Editing a nanobody against a DUF2147 domain-containing protein

The target is a DUF2147 domain-containing protein from the bacterium Phenylobacterium. Its sequence, which may be one domain of the full protein, is: MGPLILAAGLALTLQGISAPDYEGIARDSLGAWSFTSGKIEGKGSVKTTSVGTLFDTPTPFNGNPTPVAWATHTVVFDCQAKTATFLSGANYAVGGALINAAQPAPAAPWTDYTSGFRAVAAEVCAMPQP

The binder is a nanobody of 120 residues, and it starts as: DVQLVESGGGLVQAGGSLGLSCAASGTDVSIYYVGWYRQAPGKQREMVATSSIDGSTNYADSAKGRFTISRDNAKNTVYLQMNSLKPEDTAVYYCNYIFLGAQPPFKEYWGQGTQVTVSS

Computed backbone of the complex, before any changes:
Amino acid sequence: MGPLILAAGLALTLQGISAPDYEGIARDSLGAWSFTSGKIEGKGSVKTTSVGTLFDTPTPFNGNPTPVAWATHTVVFDCQAKTATFLSGANYAVGGALINAAQPAPAAPWTDYTSGFRAVAAEVCAMPQP
Amino acid sequence: DVQLVESGGGLVQAGGSLGLSCAASGTDVSIYYVGWYRQAPGKQREMVATSSIDGSTNYADSAKGRFTISRDNAKNTVYLQMNSLKPEDTAVYYCNYIFLGAQPPFKEYWGQGTQVTVSS
């Protein structure tokens, strides 16, 4: 099965895949990276929004054998320190079934993440303050 | 301290074959999402082939039917077999490993690249 392509306006297929609030802005070896560009909150150099990854090849994470097709997290970006803190999120299988809550992670430098995530971080931090 | 070393690049005539290798040290290839990418002069780096931890593969349209990604966990090495090579396959080829833990961050590693030149 090839990668899932987001289709605008197909909310009923979403049980994981249609994500109209997410703006796709980058691709890397995992797939397409997006964020909720209309829902950025923050103060000063700290910004919070949701980040989504649509995997080109649904893939298990180490420690979770069920392949993830679409993953979301609320992420806190520290644009001065160039760190990100992953808060709550959700992992979805092909076809949109919820697998589980995505695990949070403590603050880490952007350089710990893939190039698709780093592009999202740069874009979020370049946007004007709400 | 993960290190990735590509090898197997070189000069080959159109229609020929090359096998690229990406040997890993400091880690275990079996736990990574892996891929091959290439970059020709003046162009953006592009995906050629990827393989997930469960062995699922994905190929760029330009590579389908001609290139095969594989891995050998015992040798801690990822391969790209390239057949029916064309001059437009000329590029520096890079391997990429991404560790997908139970939670972020997802650490990414790149090799240094190996040059492939296909002459007409």

The site mixes loops with parts of strands and helices. It offers greasy side chains such as L30, F61 and F86, hydrogen bond partners at S29 and N62, and a negative charge at D112. The starting nanobody meets it mostly through CDR3, its third binding loop, with help from CDR1, CDR2 and the framework.

All structures and binding outcomes here are computed, not measured. Each step edits the baseline, meaning the best design so far, and is compared with it.

With the edit I53F, affinity for the target is predicted to decrease. The binder's I53 sits in CDR2, where it only grazes the target's T59, P60 and N62. Phenylalanine keeps the position greasy but swaps a branched chain for a broad ring. The variant cannot be placed on the target with confidence, so a lack of room beside this loop is only a guess. The starting design remains the baseline.

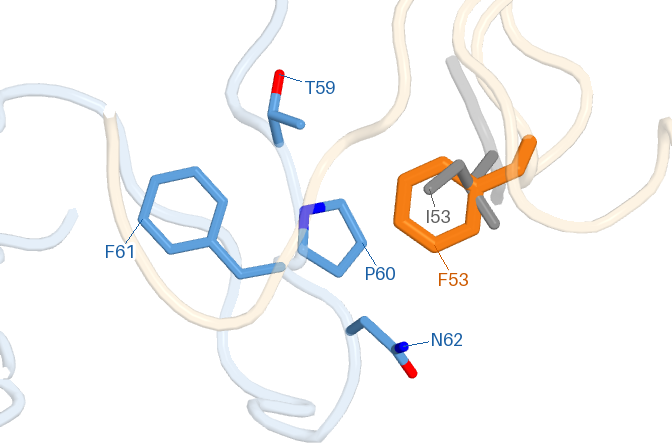
The I53F edit, with the old side chain in gray, the new one in orange, and target residues T59, P60, F61 and N62 in blue. Dashes in these pictures mark polar contacts in a single prediction; a bond that most other predictions lack is treated as absent in the text.

Basically, Y33L pushes predicted binding upward. The binder's Y33, in CDR1, hydrogen bonds to the backbone of the target's S29 and rests against its L30 and T59. Leucine cannot make that bond and only brushes L30. Elsewhere, the binder's S52 gains a hydrogen bond to the target's T59, and its F99 and Q103 settle against the target's N62 and A105, respectively. The binder's Y37 and E108 lose hydrogen bonds to the target's backbone.

Since leucine itself touches so little, the benefit may come from letting the rest of the interface resettle once the tyrosine ring is gone. Y33L joins the baseline.

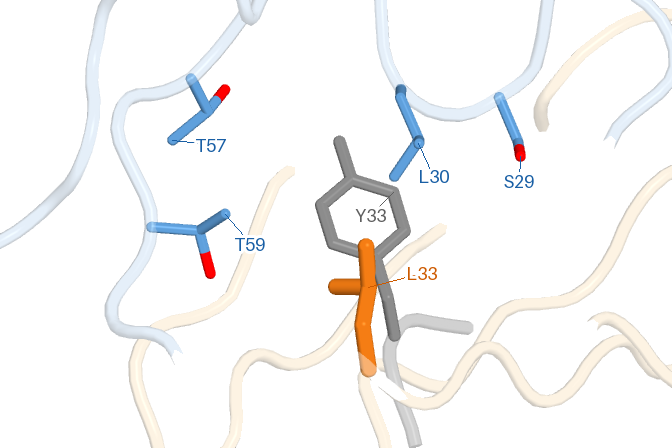
The Y33L edit beside target residues S29, L30, T57 and T59.

In the variant carrying both L33R and P104Y, the binder's modelled hold on the target is stronger. Arginine at binder position 33 restores the hydrogen bond to the backbone of the target's S29 and lies against its L30, a job suited to a long, flexible chain with a polar tip. In CDR3, P104 touches the target's H73, F86, A105 and Y113, whereas the new tyrosine leans on the target's A105 and P106.

The neighbours shift too. The binder's P105 leaves the target's D112 and Y113, and the binder's F106 trades the target's F61 for L30, T53 and H73. A better seat for that ring could be part of the gain, but the edits arrive together, so neither can take the credit alone. Both go into the baseline.

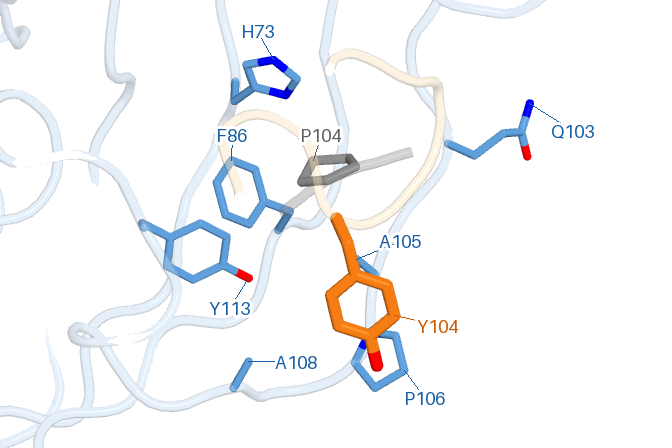
The P104Y edit with target residues including H73, F86, A105, P106 and Y113.

Taken alone, P105W is expected to make the binder hold the target far less tightly than the baseline does. The binder's P105 now sits against the target's H73 and F86. Proline is compact and restricts the backbone, while tryptophan is bulky and lifts that restriction. No reliable bound structure emerges, and either crowding or a change in loop shape could be responsible. The proline stays.

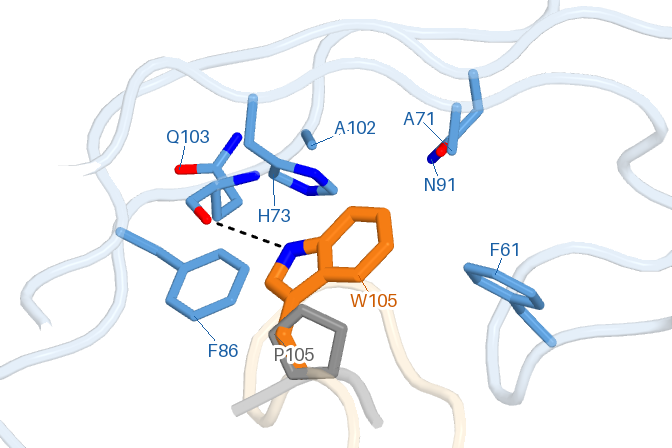
The P105W edit with target residues including F61, H73, F86 and N91.

The model suggests that I98M leaves affinity for the target much lower than before. The binder's I98, in CDR3, touches the target's L30 and T114. Methionine is similarly greasy, but it is unbranched and more flexible, and the variant has no dependable placement. Perhaps this spot needs the firm shape of isoleucine as well as its hydrophobicity. The edit is dropped.

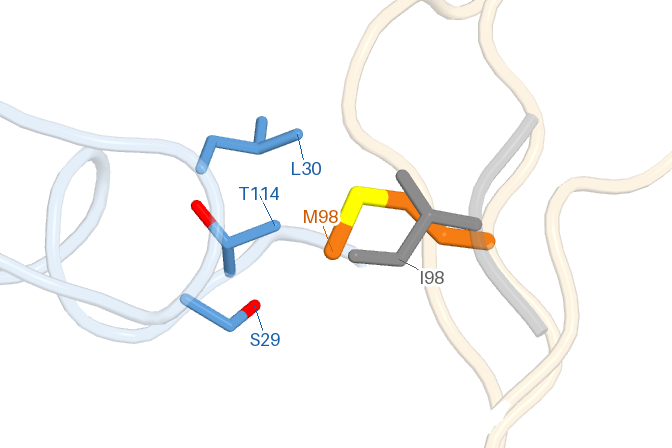
The I98M edit beside target residues S29, L30 and T114.

Let's talk about K107H. It is predicted to hurt binding badly. The binder's K107, in CDR3, lies along the target's D112 and Y113 and forms a salt bridge with D112. Histidine is shorter and mostly uncharged at neutral pH, so it is plausibly a poor partner for that acid, though the complex is too uncertain to show its contacts. The baseline is unchanged.

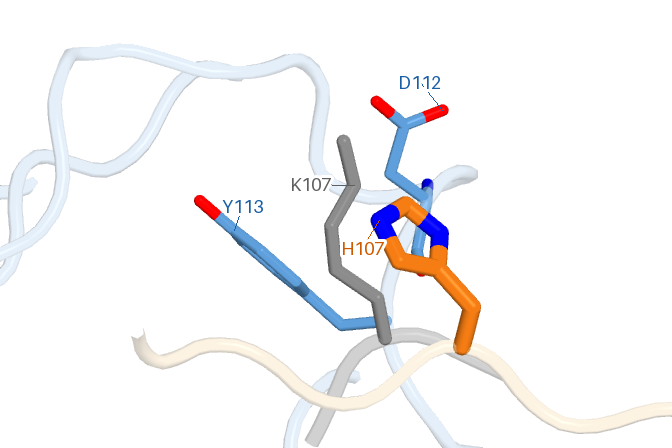
The K107H edit beside target residues D112 and Y113.

With K107F at the same position, computed affinity decreases sharply. Phenylalanine might in principle stack on the target's Y113, but it has neither a charge nor a hydrogen bond donor to replace lysine's salt bridge with D112. Again there is no trustworthy bound structure. Together, these two steps suggest that a ring is no substitute here for a long, positive side chain. This edit is also set aside.

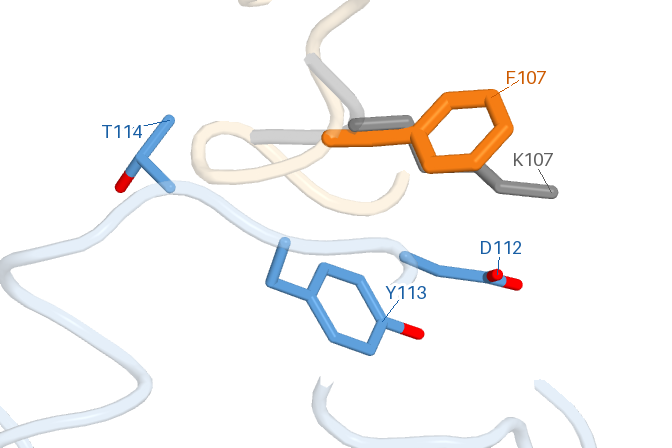
The K107F variant laid onto the earlier design's pose, with target residues D112, Y113 and T114.

Basically, L100Y pushes predicted binding a long way downward. The binder's L100, in CDR3, nestles among the target's L30, F55 and F61, while its backbone hydrogen bonds with the target's N62. Tyrosine brings a larger ring and a polar hydroxyl to that greasy patch. Its placement is unresolved, but a poor fit could disturb the packing and the backbone bonds at once. Leucine is kept.

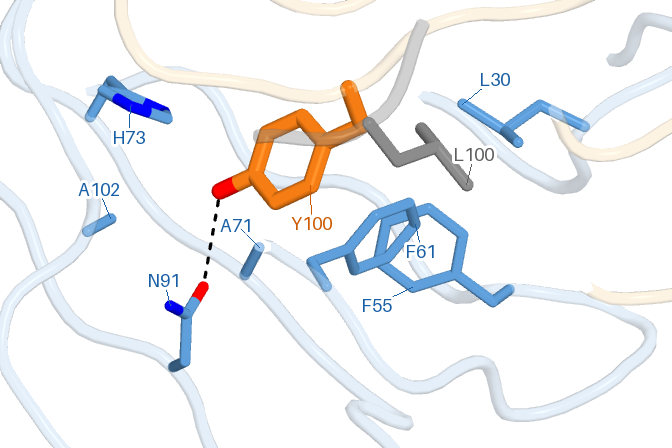
The L100Y edit with target residues including L30, F55, F61 and H73.

In the F106N variant, the binder's predicted hold on the target is far weaker. In the baseline, the binder's F106 is surrounded by the target's L30, W33, T53, H73 and F86, and it shares a backbone hydrogen bond with the target's T114. Asparagine is smaller and polar, which probably makes it a poor filling for this largely aromatic pocket. The variant finds no convincing position on the target, and the baseline stands.

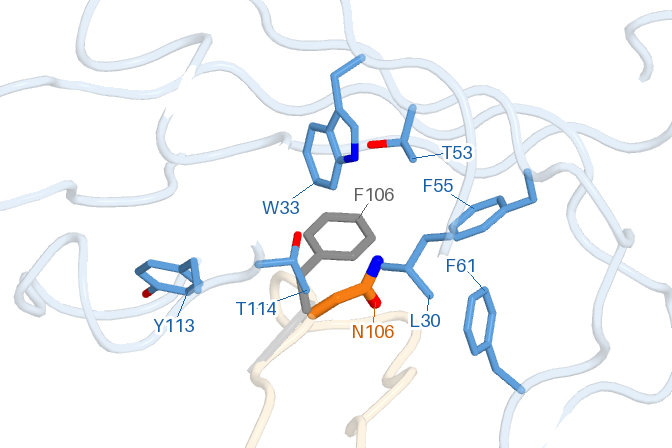
The F106N edit with target residues including L30, W33, T53 and T114.

Taken alone, the F106G variant is expected to bind much less tightly than the baseline. Glycine removes the side chain that reaches the target's L30, W33 and their neighbours, and it also loosens the backbone. The bound arrangement is again uncertain. Because no polar side chain is introduced this time, the missing ring looks like the problem common to both edits. F106 stays.

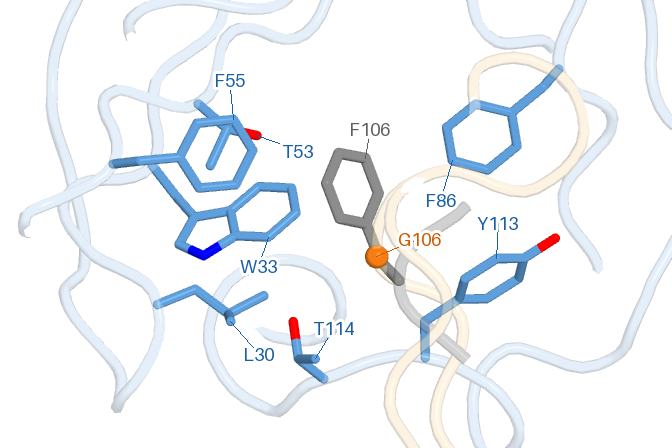
The F106G edit with target residues including L30, W33, T53 and F86.

The model suggests that G101T leaves affinity far lower than before. At this CDR3 position, glycine and threonine alike only skim the target's F61 and N62, so the local contacts do not explain the drop. Farther away, the binder's S52 loses its hydrogen bond to the target's T59, and the binder's Q103 loses its bond to the backbone of the target's P104. The target's F55 now meets the binder's F106 in place of L100.

Glycine can adopt backbone angles that threonine resists, so it may be allowing a loop shape on which other contacts depend. The baseline keeps it.

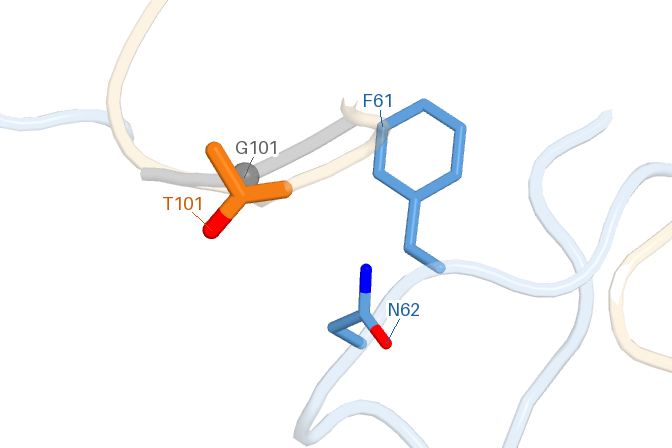
The G101T edit beside target residues F61 and N62.

Let's talk about F106A. It greatly hurts predicted binding. Where phenylalanine fills the pocket, alanine makes only glancing contact with the target's L30, W33, D112, Y113 and T114, and the backbone hydrogen bond to T114 is gone. The binder's Y104 leaves the target's P106 to touch its W33 and H73 and hydrogen bond to its T53. The tyrosine appears to move into the vacancy without making up for the lost ring. The edit is not kept.

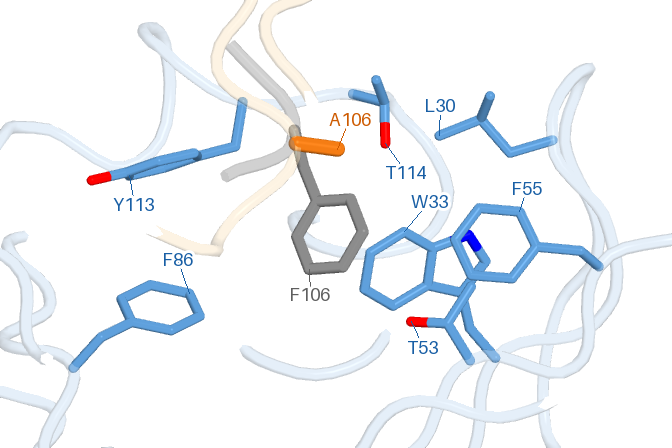
The F106A edit with target residues including L30, W33, T53, Y113 and T114.

With E108D, affinity for the target is expected to fall steeply. The binder's E108, in CDR3, shares a backbone hydrogen bond with the target's D112 and rests on the target's T114. Aspartate has the same charge but is one carbon shorter, which suggests that reach or backbone preference matters here. There is no reliable structure to tell which, and glutamate remains in the baseline.

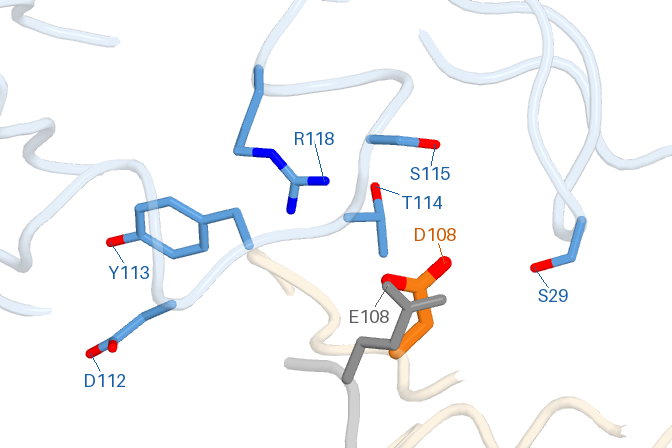
The E108D edit with target residues including D112, T114, S115 and R118.

Basically, K107R pushes predicted binding strongly upward. Like lysine, the binder's new arginine lies along the target's D112 and Y113. It hydrogen bonds to Y113, however, and the salt bridge to D112 no longer appears. Arginine keeps the length and positive charge that histidine and phenylalanine lack, and its flat tip, rich in hydrogen bond donors, may suit the tyrosine better than lysine's amine does. That trade alone does not obviously explain so large a gain. K107R joins the baseline.

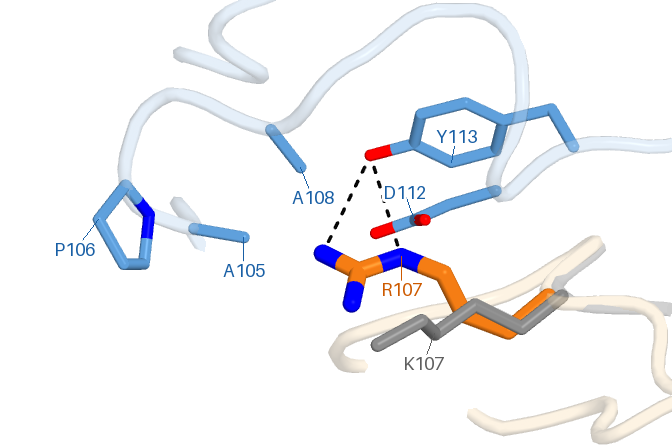
The K107R edit beside target residues A105, P106, A108, D112 and Y113.

In the Q103Y variant, the binder's modelled hold on the target is much weaker. The binder's Q103, in CDR3, touches the target's own Q103 and hydrogen bonds to the backbone of the target's P104. Tyrosine keeps the touch but loses the bond, probably because its rigid ring cannot put a donor where glutamine's amide sits. Glutamine stays.

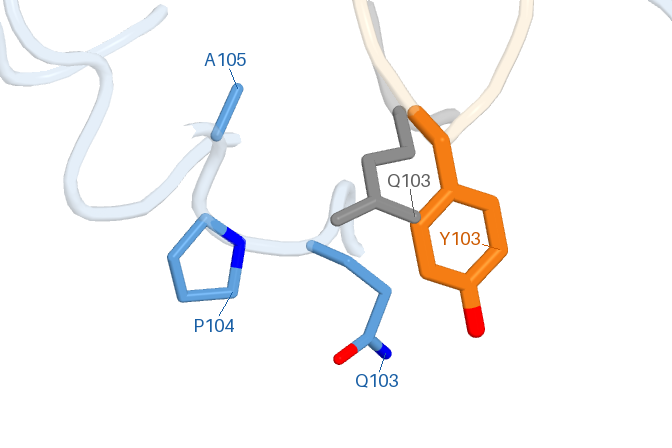
The binder's Q103Y edit beside target residues Q103, P104 and A105.

Taken together, D54S and Y104L are predicted to give far looser binding than the baseline. The binder's D54, in CDR2, rests on the target's P60, and its Y104 covers the target's A105 and P106. Both replacements are smaller, so both could give up useful contact. The variant cannot be positioned with any certainty, and the loss cannot be assigned to either edit. Neither is carried forward.

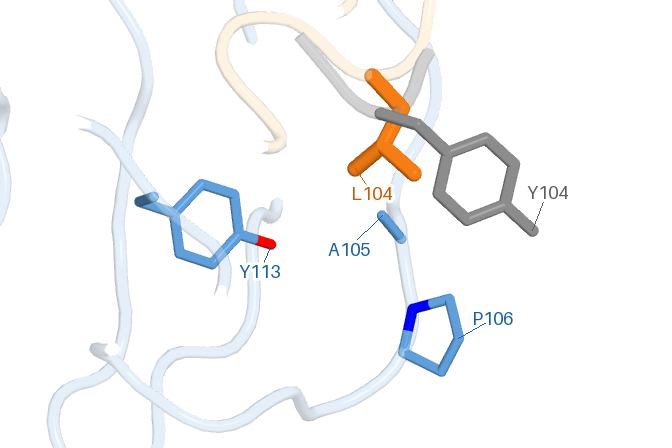
The Y104L edit beside target residues A105, P106 and Y113.

The best design overall carries Y33R, P104Y and K107R relative to the start. It is predicted to bind far better than the starting nanobody, and its interface is modelled with confidence. Its sequence is: DVQLVESGGGLVQAGGSLGLSCAASGTDVSIYRVGWYRQAPGKQREMVATSSIDGSTNYADSAKGRFTISRDNAKNTVYLQMNSLKPEDTAVYYCNYIFLGAQYPFREYWGQGTQVTVSS

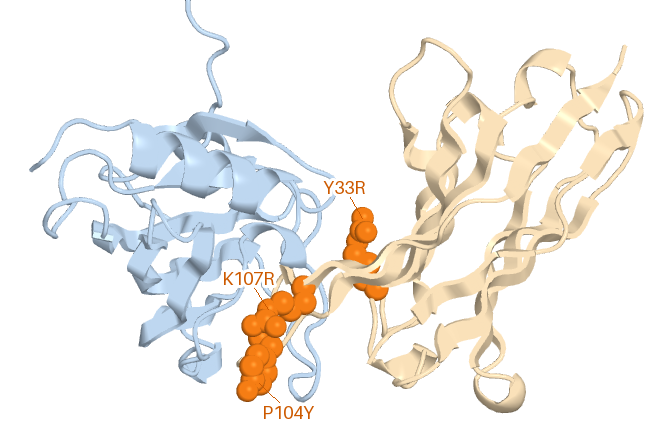
The whole final complex, with the target in pale blue, the binder in pale orange, and the side chains that differ from the start as orange spheres.

So what does this target want from a binder? The predictions favor an interface carried by CDR3, with greasy side chains of particular shapes. They favor phenylalanine at binder position 106 for the pocket formed by the target's L30, W33, T53, H73 and F86, leucine at 100 for the target's L30, F55 and F61, and isoleucine at 98 for the target's L30 and T114. Glycine at 101 and proline at 105 are preferred too, possibly because they shape the loop.

Around that core, the predictions favor long polar side chains on the binder: arginine at 107 beside the target's D112 and Y113, glutamine at 103 reaching the target's backbone, and glutamate at 108 against the target's T114. Arginine at 33 and tyrosine at 104 are favored as a pair.

The changes they disfavor in the binder are shrinking F106, putting aromatic rings at 53, 100, 103, 105 or 107, replacing G101 with threonine, and trimming D54 and Y104 together. Similar chemistry is no guarantee of a similar result: I98M and E108D sharply lower predicted affinity, while the equally modest K107R sharply raises it.